# Mutating a nanobody against an Xanthomonadales Sce7726 family protein

Target, an Sce7726 family protein or possibly one domain of it: MRELQIKQALAGHLAKEAEINQVSLIEELRLHGGEVRADLVLVEQMHCFEIKSEADSLARLINQGSRYGWVFDRVTLVMAPCHVARAMELLPPWWGAMVVDSQTGTFRRLREAGLNVRHKATSLASILNREEALEVLRREGLIKGWRSKSLYLIQQHIVQTFELDEIREHIRAALLARAGSVSSLH

Starting nanobody: QVQLQESGGGLVQAGGSLRLSCAASGILSNVVAMAWYRQTPGKQRERIAIIEVGGYTGYVDSVKGRFTISRDDAKNTMYLQMNSLIPEDTAVYYCNLQRFVGGVLRAFWGRGTQVTVSS

In silico complex, binder last:
Amino acid sequence: MRELQIKQALAGHLAKEAEINQVSLIEELRLHGGEVRADLVLVEQMHCFEIKSEADSLARLINQGSRYGWVFDRVTLVMAPCHVARAMELLPPWWGAMVVDSQTGTFRRLREAGLNVRHKATSLASILNREEALEVLRREGLIKGWRSKSLYLIQQHIVQTFELDEIREHIRAALLARAGSVSSLH
Amino acid sequence: QVQLQESGGGLVQAGGSLRLSCAASGILSNVVAMAWYRQTPGKQRERIAIIEVGGYTGYVDSVKGRFTISRDDAKNTMYLQMNSLIPEDTAVYYCNLQRFVGGVLRAFWGRGTQVTVSS
């Protein structure tokens, strides 16, 4: 199976448990100015799913893992069977692992994802667009004097003003709102 | 916009069969899955069958072996073949489609069709 086919099957798999509760999945989420792109994000859990098809190399997995760990609460590698032995040697213990059956398109979990503790406030804040960053300040009653500042300055102010856990929750809320605004277009 | 139209519901005697259809129209790019849900008064809507774009199908235990979900991609139509119907299958049946819109997975729903199974 190619990466796109795995991603589509994984999205269907993750959406199965959300029969009445909405599941917010974002594909191709850009991080760090576009240097890294998360394949699939389950926003409610801040859970990133990295996909390695049979055609993909594991060469950059450690570097990608570090950048995901600066942002996400959980990371799971979803891989073709040919990668299992090598990937399980390379993966940090807190990463989850899943294998896709390329004949059926079904998934088997090899290891549950643990909770990440390596978040970086600057990496989290950099996910916000200008409107989202201003909305963080508005909701906290801190927007006075910031409406005309550059995005970079607003993001730095968020980093300096809030504790890491508050920033994590603001980012999660912003991504949930981003997902909701698409559904409310009329 | 995606539009879903169910058909094939109605009244049937226990032991009988029905075939539900769901015709999909509009923007159908990046579809991930289609599903059938059902709802009885006072209960939450339950997903009973799903068909993923890769061909995987899944069923809840209460309908396994009696219901079959299928898809005709040329007609953009999903079906639910319902055999050996029992009164407990009485519900409104909804068609559901999931696709990515602007990078976010979205669900689309039909209006529903009533299935009534008499004893």

The site spanned the target's helix around A11 and K16, a strand including L25 and E27, and a second helix around A179. The nanobody's CDR3 ran along that strand, while CDR1, CDR2 and framework residue R47 met the first helix. Numbering is sequential along each chain, with no antibody scheme applied.

All structures and outcomes here were computed, and none was measured at the bench. Each round put one mutation into the parent, the best nanobody up to that point.

## Round 1: V32I

V32, in CDR1, rested against the target's A11. Swapped into the parent, V32I left predicted binding about the same. Isoleucine touched the same alanine, so its extra carbon apparently added little. Valine stayed.

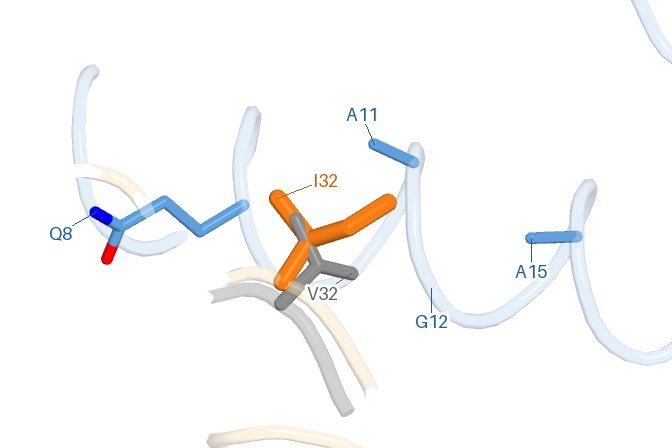
V32I near target Q8, A11, G12 and A15, with the old side chain gray, the new one orange and target residues blue. Throughout, dashed lines are the polar contacts of just the one model drawn; the description keeps to bonds found in a majority of the models.

## Round 2: G103P

G103, in CDR3, made a backbone-to-backbone hydrogen bond with the target's E27. G103P was evaluated, and the prediction was unfavorable. No reliable binding position emerged. Proline lacks an amide hydrogen and restricts the backbone, either of which could disturb this pairing.

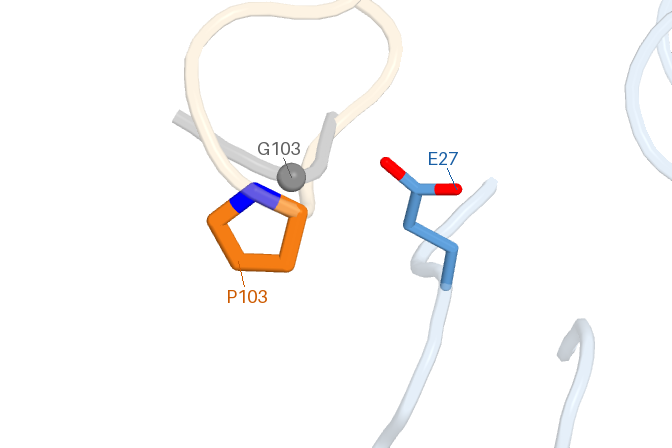
G103P beside target E27.

## Round 3: G103Y

Tyrosine next replaced the same glycine opposite target E27. G103Y was predicted to make the nanobody inferior to the parent. Its placement was uncertain; a large ring may be hard to fit where two backbones approach so closely.

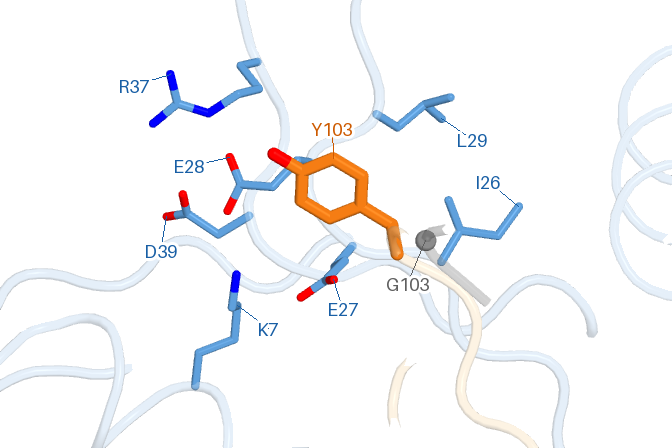
G103Y overlaid on the parent's pose, near target I26, E27, E28 and L29.

## Round 4: R106F

R106, in CDR3, hydrogen-bonded to the backbone of target A179 and lay against V182 and S183. With R106F, modelled binding dropped. The complex had no dependable geometry. Phenylalanine cannot donate arginine's hydrogen bond, which may have mattered here.

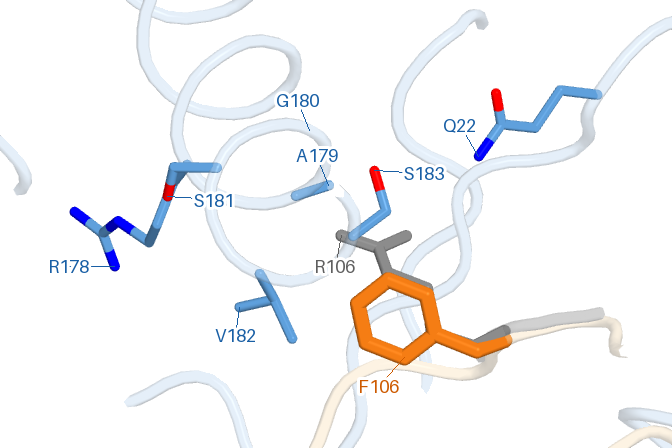
R106F overlaid on the parent's pose, near target A179, V182 and S183.

## Round 5: L105E

The nanobody's L105 both paired its backbone with target L25 and packed against that residue. For the L105E variant, predicted association was disfavored relative to the parent. It found no convincing pose, plausibly because a carboxylate is a poor partner for a leucine.

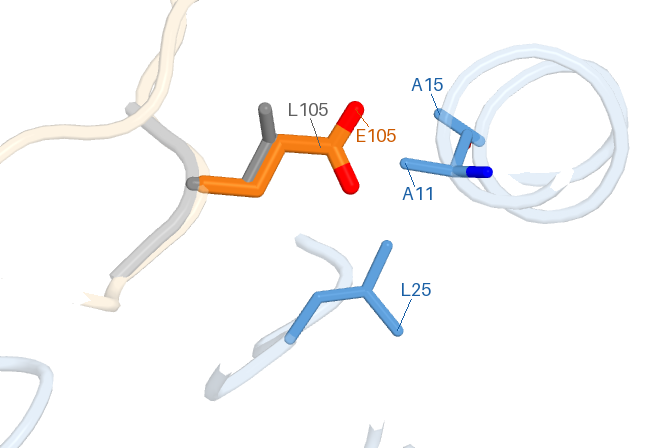
L105E overlaid on the parent's pose, near target A11, A15 and L25.

## Round 6: G103L

This round put leucine in place of the glycine paired with target E27. The variant underperformed the parent in the prediction. It could not be placed reliably, suggesting that the difficulty at this position went beyond rings.

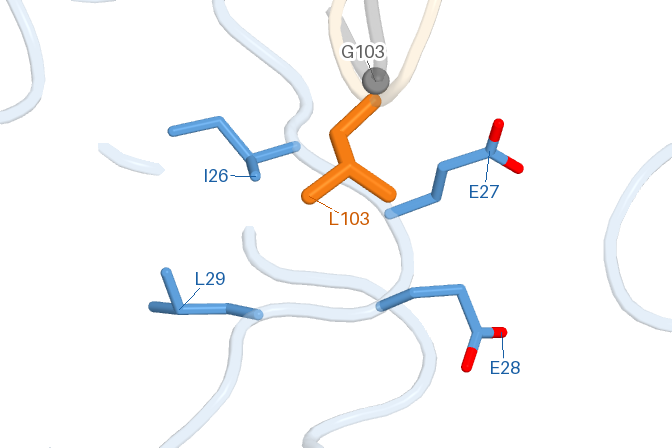
G103L overlaid on the parent's pose, near target I26, E27, E28 and L29.

## Round 7: F100N

F100, in CDR3, bridged helix and strand, touching the target's A11, L25, E27 and L40. Introducing F100N impaired predicted binding. The arrangement became uncertain, probably because a small polar amide could not cover this largely hydrophobic patch.

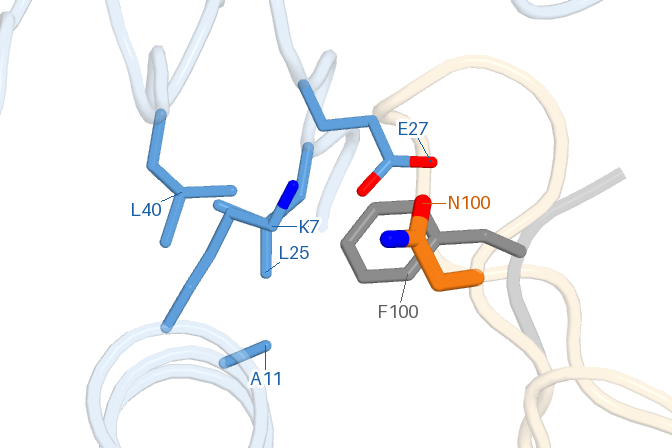
F100N overlaid on the parent's pose, near target A11, L25, E27 and L40.

## Round 8: F100M

Methionine then replaced the phenylalanine on that patch around target L25 and L40. The computed verdict on F100M was unfavorable. Again there was no trustworthy pose. Hydrophobicity alone seemed insufficient, and the ring's broad, rigid shape may be what fitted.

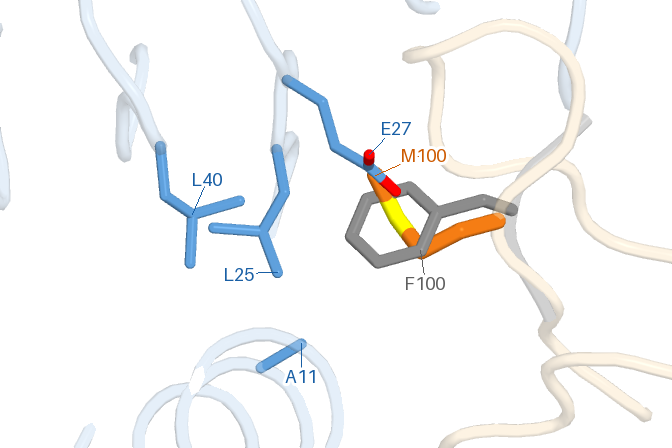
F100M among target A11, L25, E27 and L40.

## Round 9: L105I

L105I exchanged the leucine lying on target L25 for its isomer. The result was a nanobody expected to bind less well than the parent. No clear docking emerged. As with glutamate, leucine's particular fit was presumably lost, this time by moving the branch closer to the backbone.

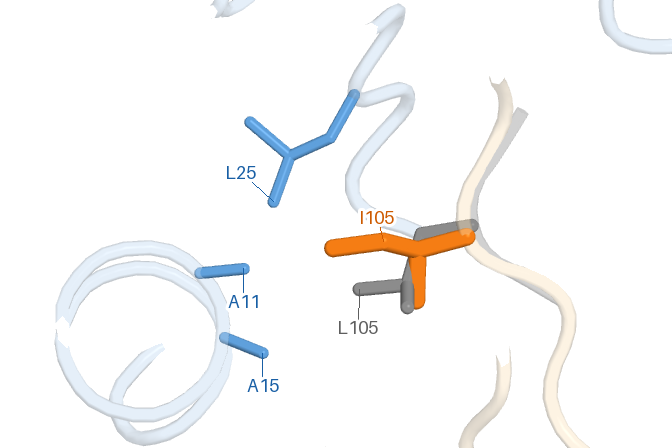
L105I overlaid on the parent's pose, near target A11, A15 and L25.

## Round 10: G103F

Phenylalanine was tried at the glycine hydrogen-bonded to target E27. Binding fell, according to the model. The pose was unresolved, as with tyrosine, so that residue's hydroxyl was unlikely to have been the problem. The starting nanobody remained the parent.

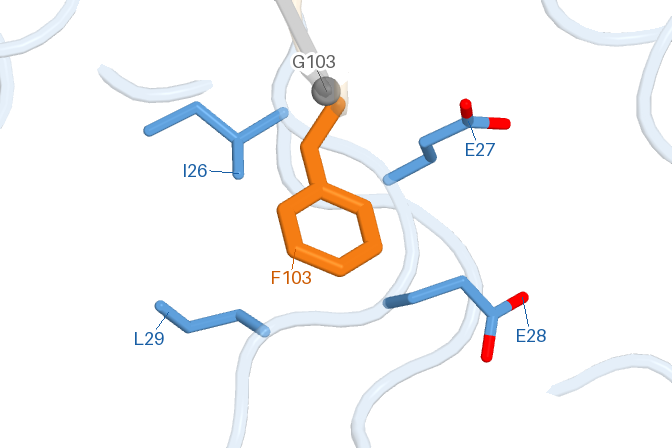
G103F overlaid on the parent's pose, near target I26, E27, E28 and L29.

## Round 11: G54T

G54, in CDR2, had no consistent contact with the target. For the nanobody carrying G54T, predicted association was favored over the parent. Threonine packed against target A9, likely extending the interface along the helix where glycine had no side chain to offer. G54T was carried forward.

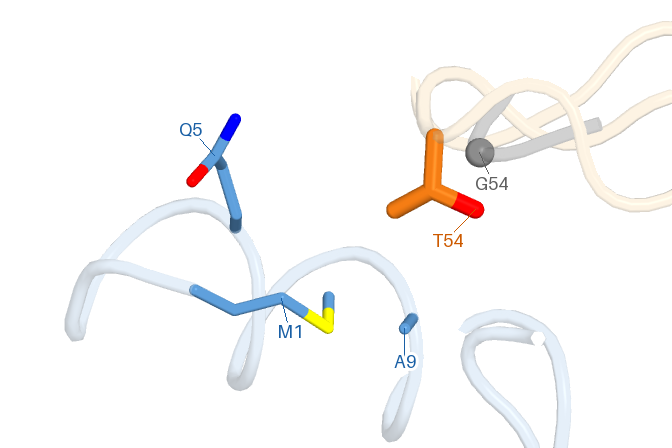
G54T near target M1, Q5 and A9.

## Round 12: V104A

The nanobody's V104, between the two strand-pairing residues of CDR3, touched target A179. In the prediction, V104A outperformed the parent by a large margin. Alanine kept that contact, and others appeared: T54 with target Q8, F100 with target I26, and L105 with target A15. The smaller side chain may have let the nanobody settle more closely. G54T+V104A became the parent.

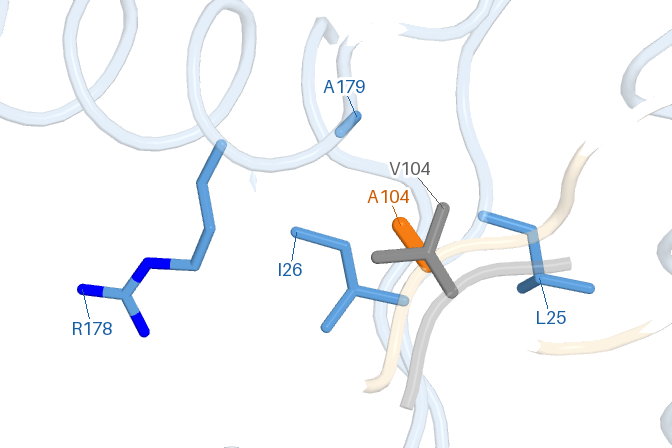
V104A near target L25, I26, R178 and A179.

## Round 13: G103N

In this new parent, G103 still paired with the backbone of target E27. Swapping in G103N weakened predicted binding.

Asparagine preserved the pairing, added a hydrogen bond to E27's backbone and packed against that residue, but the nanobody shifted. Its framework residues Y37 and R45 engaged target N21, while Y37 and R47 lost a hydrogen bond and a salt bridge, respectively, to target E19. Taken together, the substitutions suggested that glycine's small size or backbone freedom mattered more than extra local contacts. Glycine stayed.

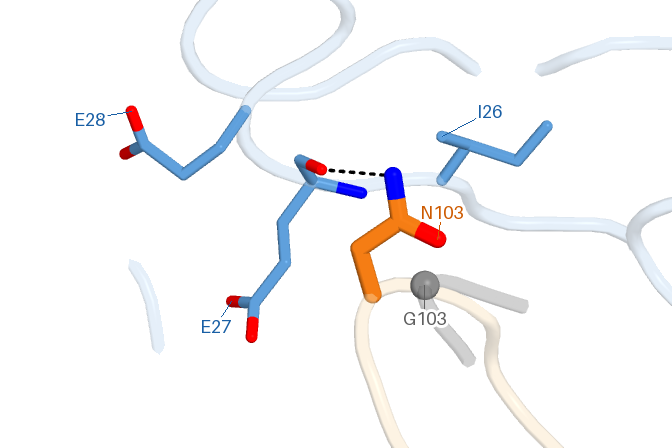
G103N near target I26, E27 and E28.

## Round 14: A104I

The nanobody's A104 sat against target A179. A104I was assessed, and the predicted effect was unfavorable.

Isoleucine reached target R178 as well, but the pose moved. R47 gained hydrogen bonds to the backbone of target A15 and K16, whereas Y37 lost target E19 and T54 lost target Q8. Since alanine beat both valine and isoleucine, space here was probably tight, and alanine was retained.

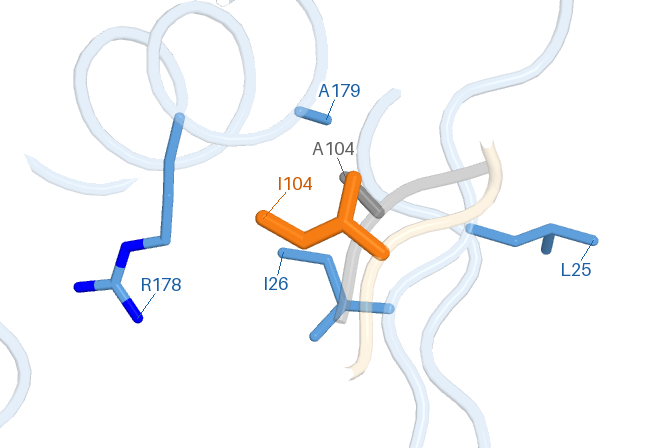
A104I near target L25, I26, R178 and A179.

## Round 15: Y56F

Y56, in CDR2, only grazed target K16 in the current parent. Y56F was predicted to leave the nanobody inferior to that parent. Phenylalanine packed on target T104, while the nanobody's R106 lost contact with target G180. These changes did not clearly explain the result, though the position may prefer a ring with a polar group. The mutation was dropped.

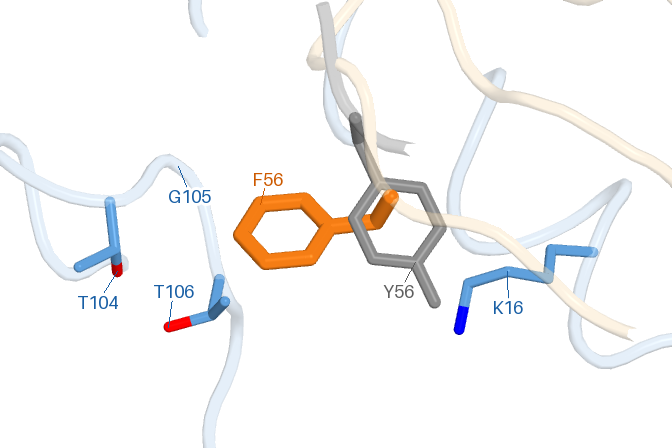
Y56F near target K16, T104, G105 and T106.

## Round 16: Y56H

Histidine then replaced the tyrosine that brushed target K16. With Y56H, modelled binding rose.

H56 hydrogen-bonded to target T106 and to the backbone of target T104. The pose shifted: N30 gained a hydrogen bond to target Q8, V32 reached target G12, and R47 bonded to the backbone of target A15. The compact imidazole likely met polar partners that tyrosine was poorly placed to reach and phenylalanine could not satisfy. Y37's contacts and R47's salt bridge with target E19 were lost, so those were apparently dispensable. Y56H was kept.

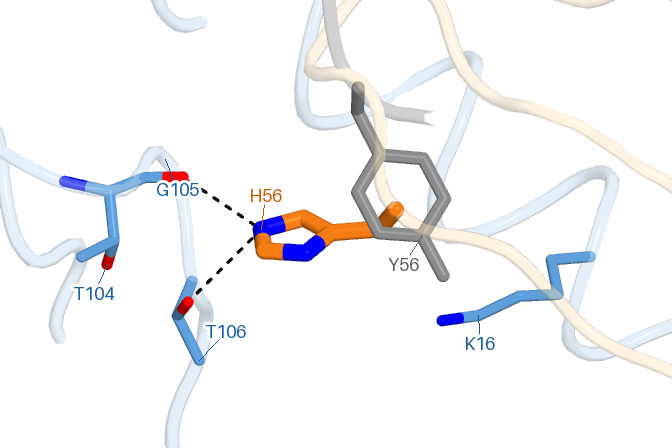
Y56H near target K16, T104, G105 and T106.

## The resulting nanobody

The best design was G54T+V104A+Y56H, predicted to bind far better than the start and with a confidently modelled interface.

Its sequence: QVQLQESGGGLVQAGGSLRLSCAASGILSNVVAMAWYRQTPGKQRERIAIIEVTGHTGYVDSVKGRFTISRDDAKNTMYLQMNSLIPEDTAVYYCNLQRFVGGALRAFWGRGTQVTVSS

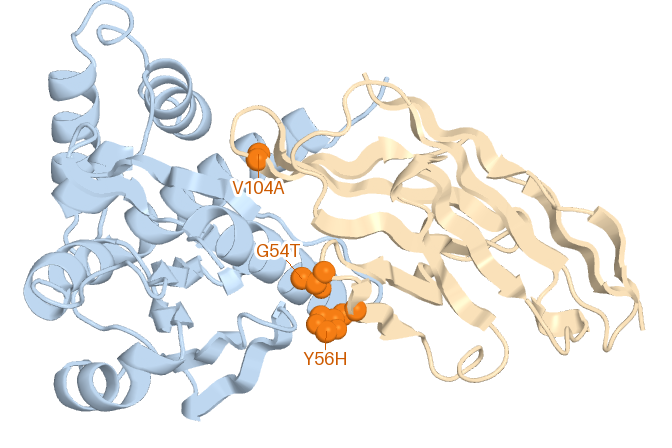
The whole final complex, with the target pale blue, the nanobody pale orange and the side chains that differ from the start as orange spheres.

## What this target wants

The predictions favor a CDR3 whose backbone pairs with target L25 and E27. On the nanobody, that meant glycine at 103, a small alanine at 104 facing target A179, and leucine at 105. They also favor phenylalanine at 100, covering target A11, L25, E27 and L40. Arginine beat phenylalanine at 106, although it was not among the final design's main contacts.

In CDR2, they favor threonine at 54 against target A9, and histidine at 56 to hydrogen-bond with target T104 and T106. Valine and isoleucine served about equally at 32. The nanobody's N30, R47, I50 and E52 also held the first helix, E52 through a salt bridge with target K16, but none was varied.

The predictions argue against replacing the nanobody's G103, adding bulk at 104 or placing a purely hydrophobic ring at 56. Even conservative swaps at F100 and L105 were disfavored, suggesting that shape matters there as much as hydrophobicity.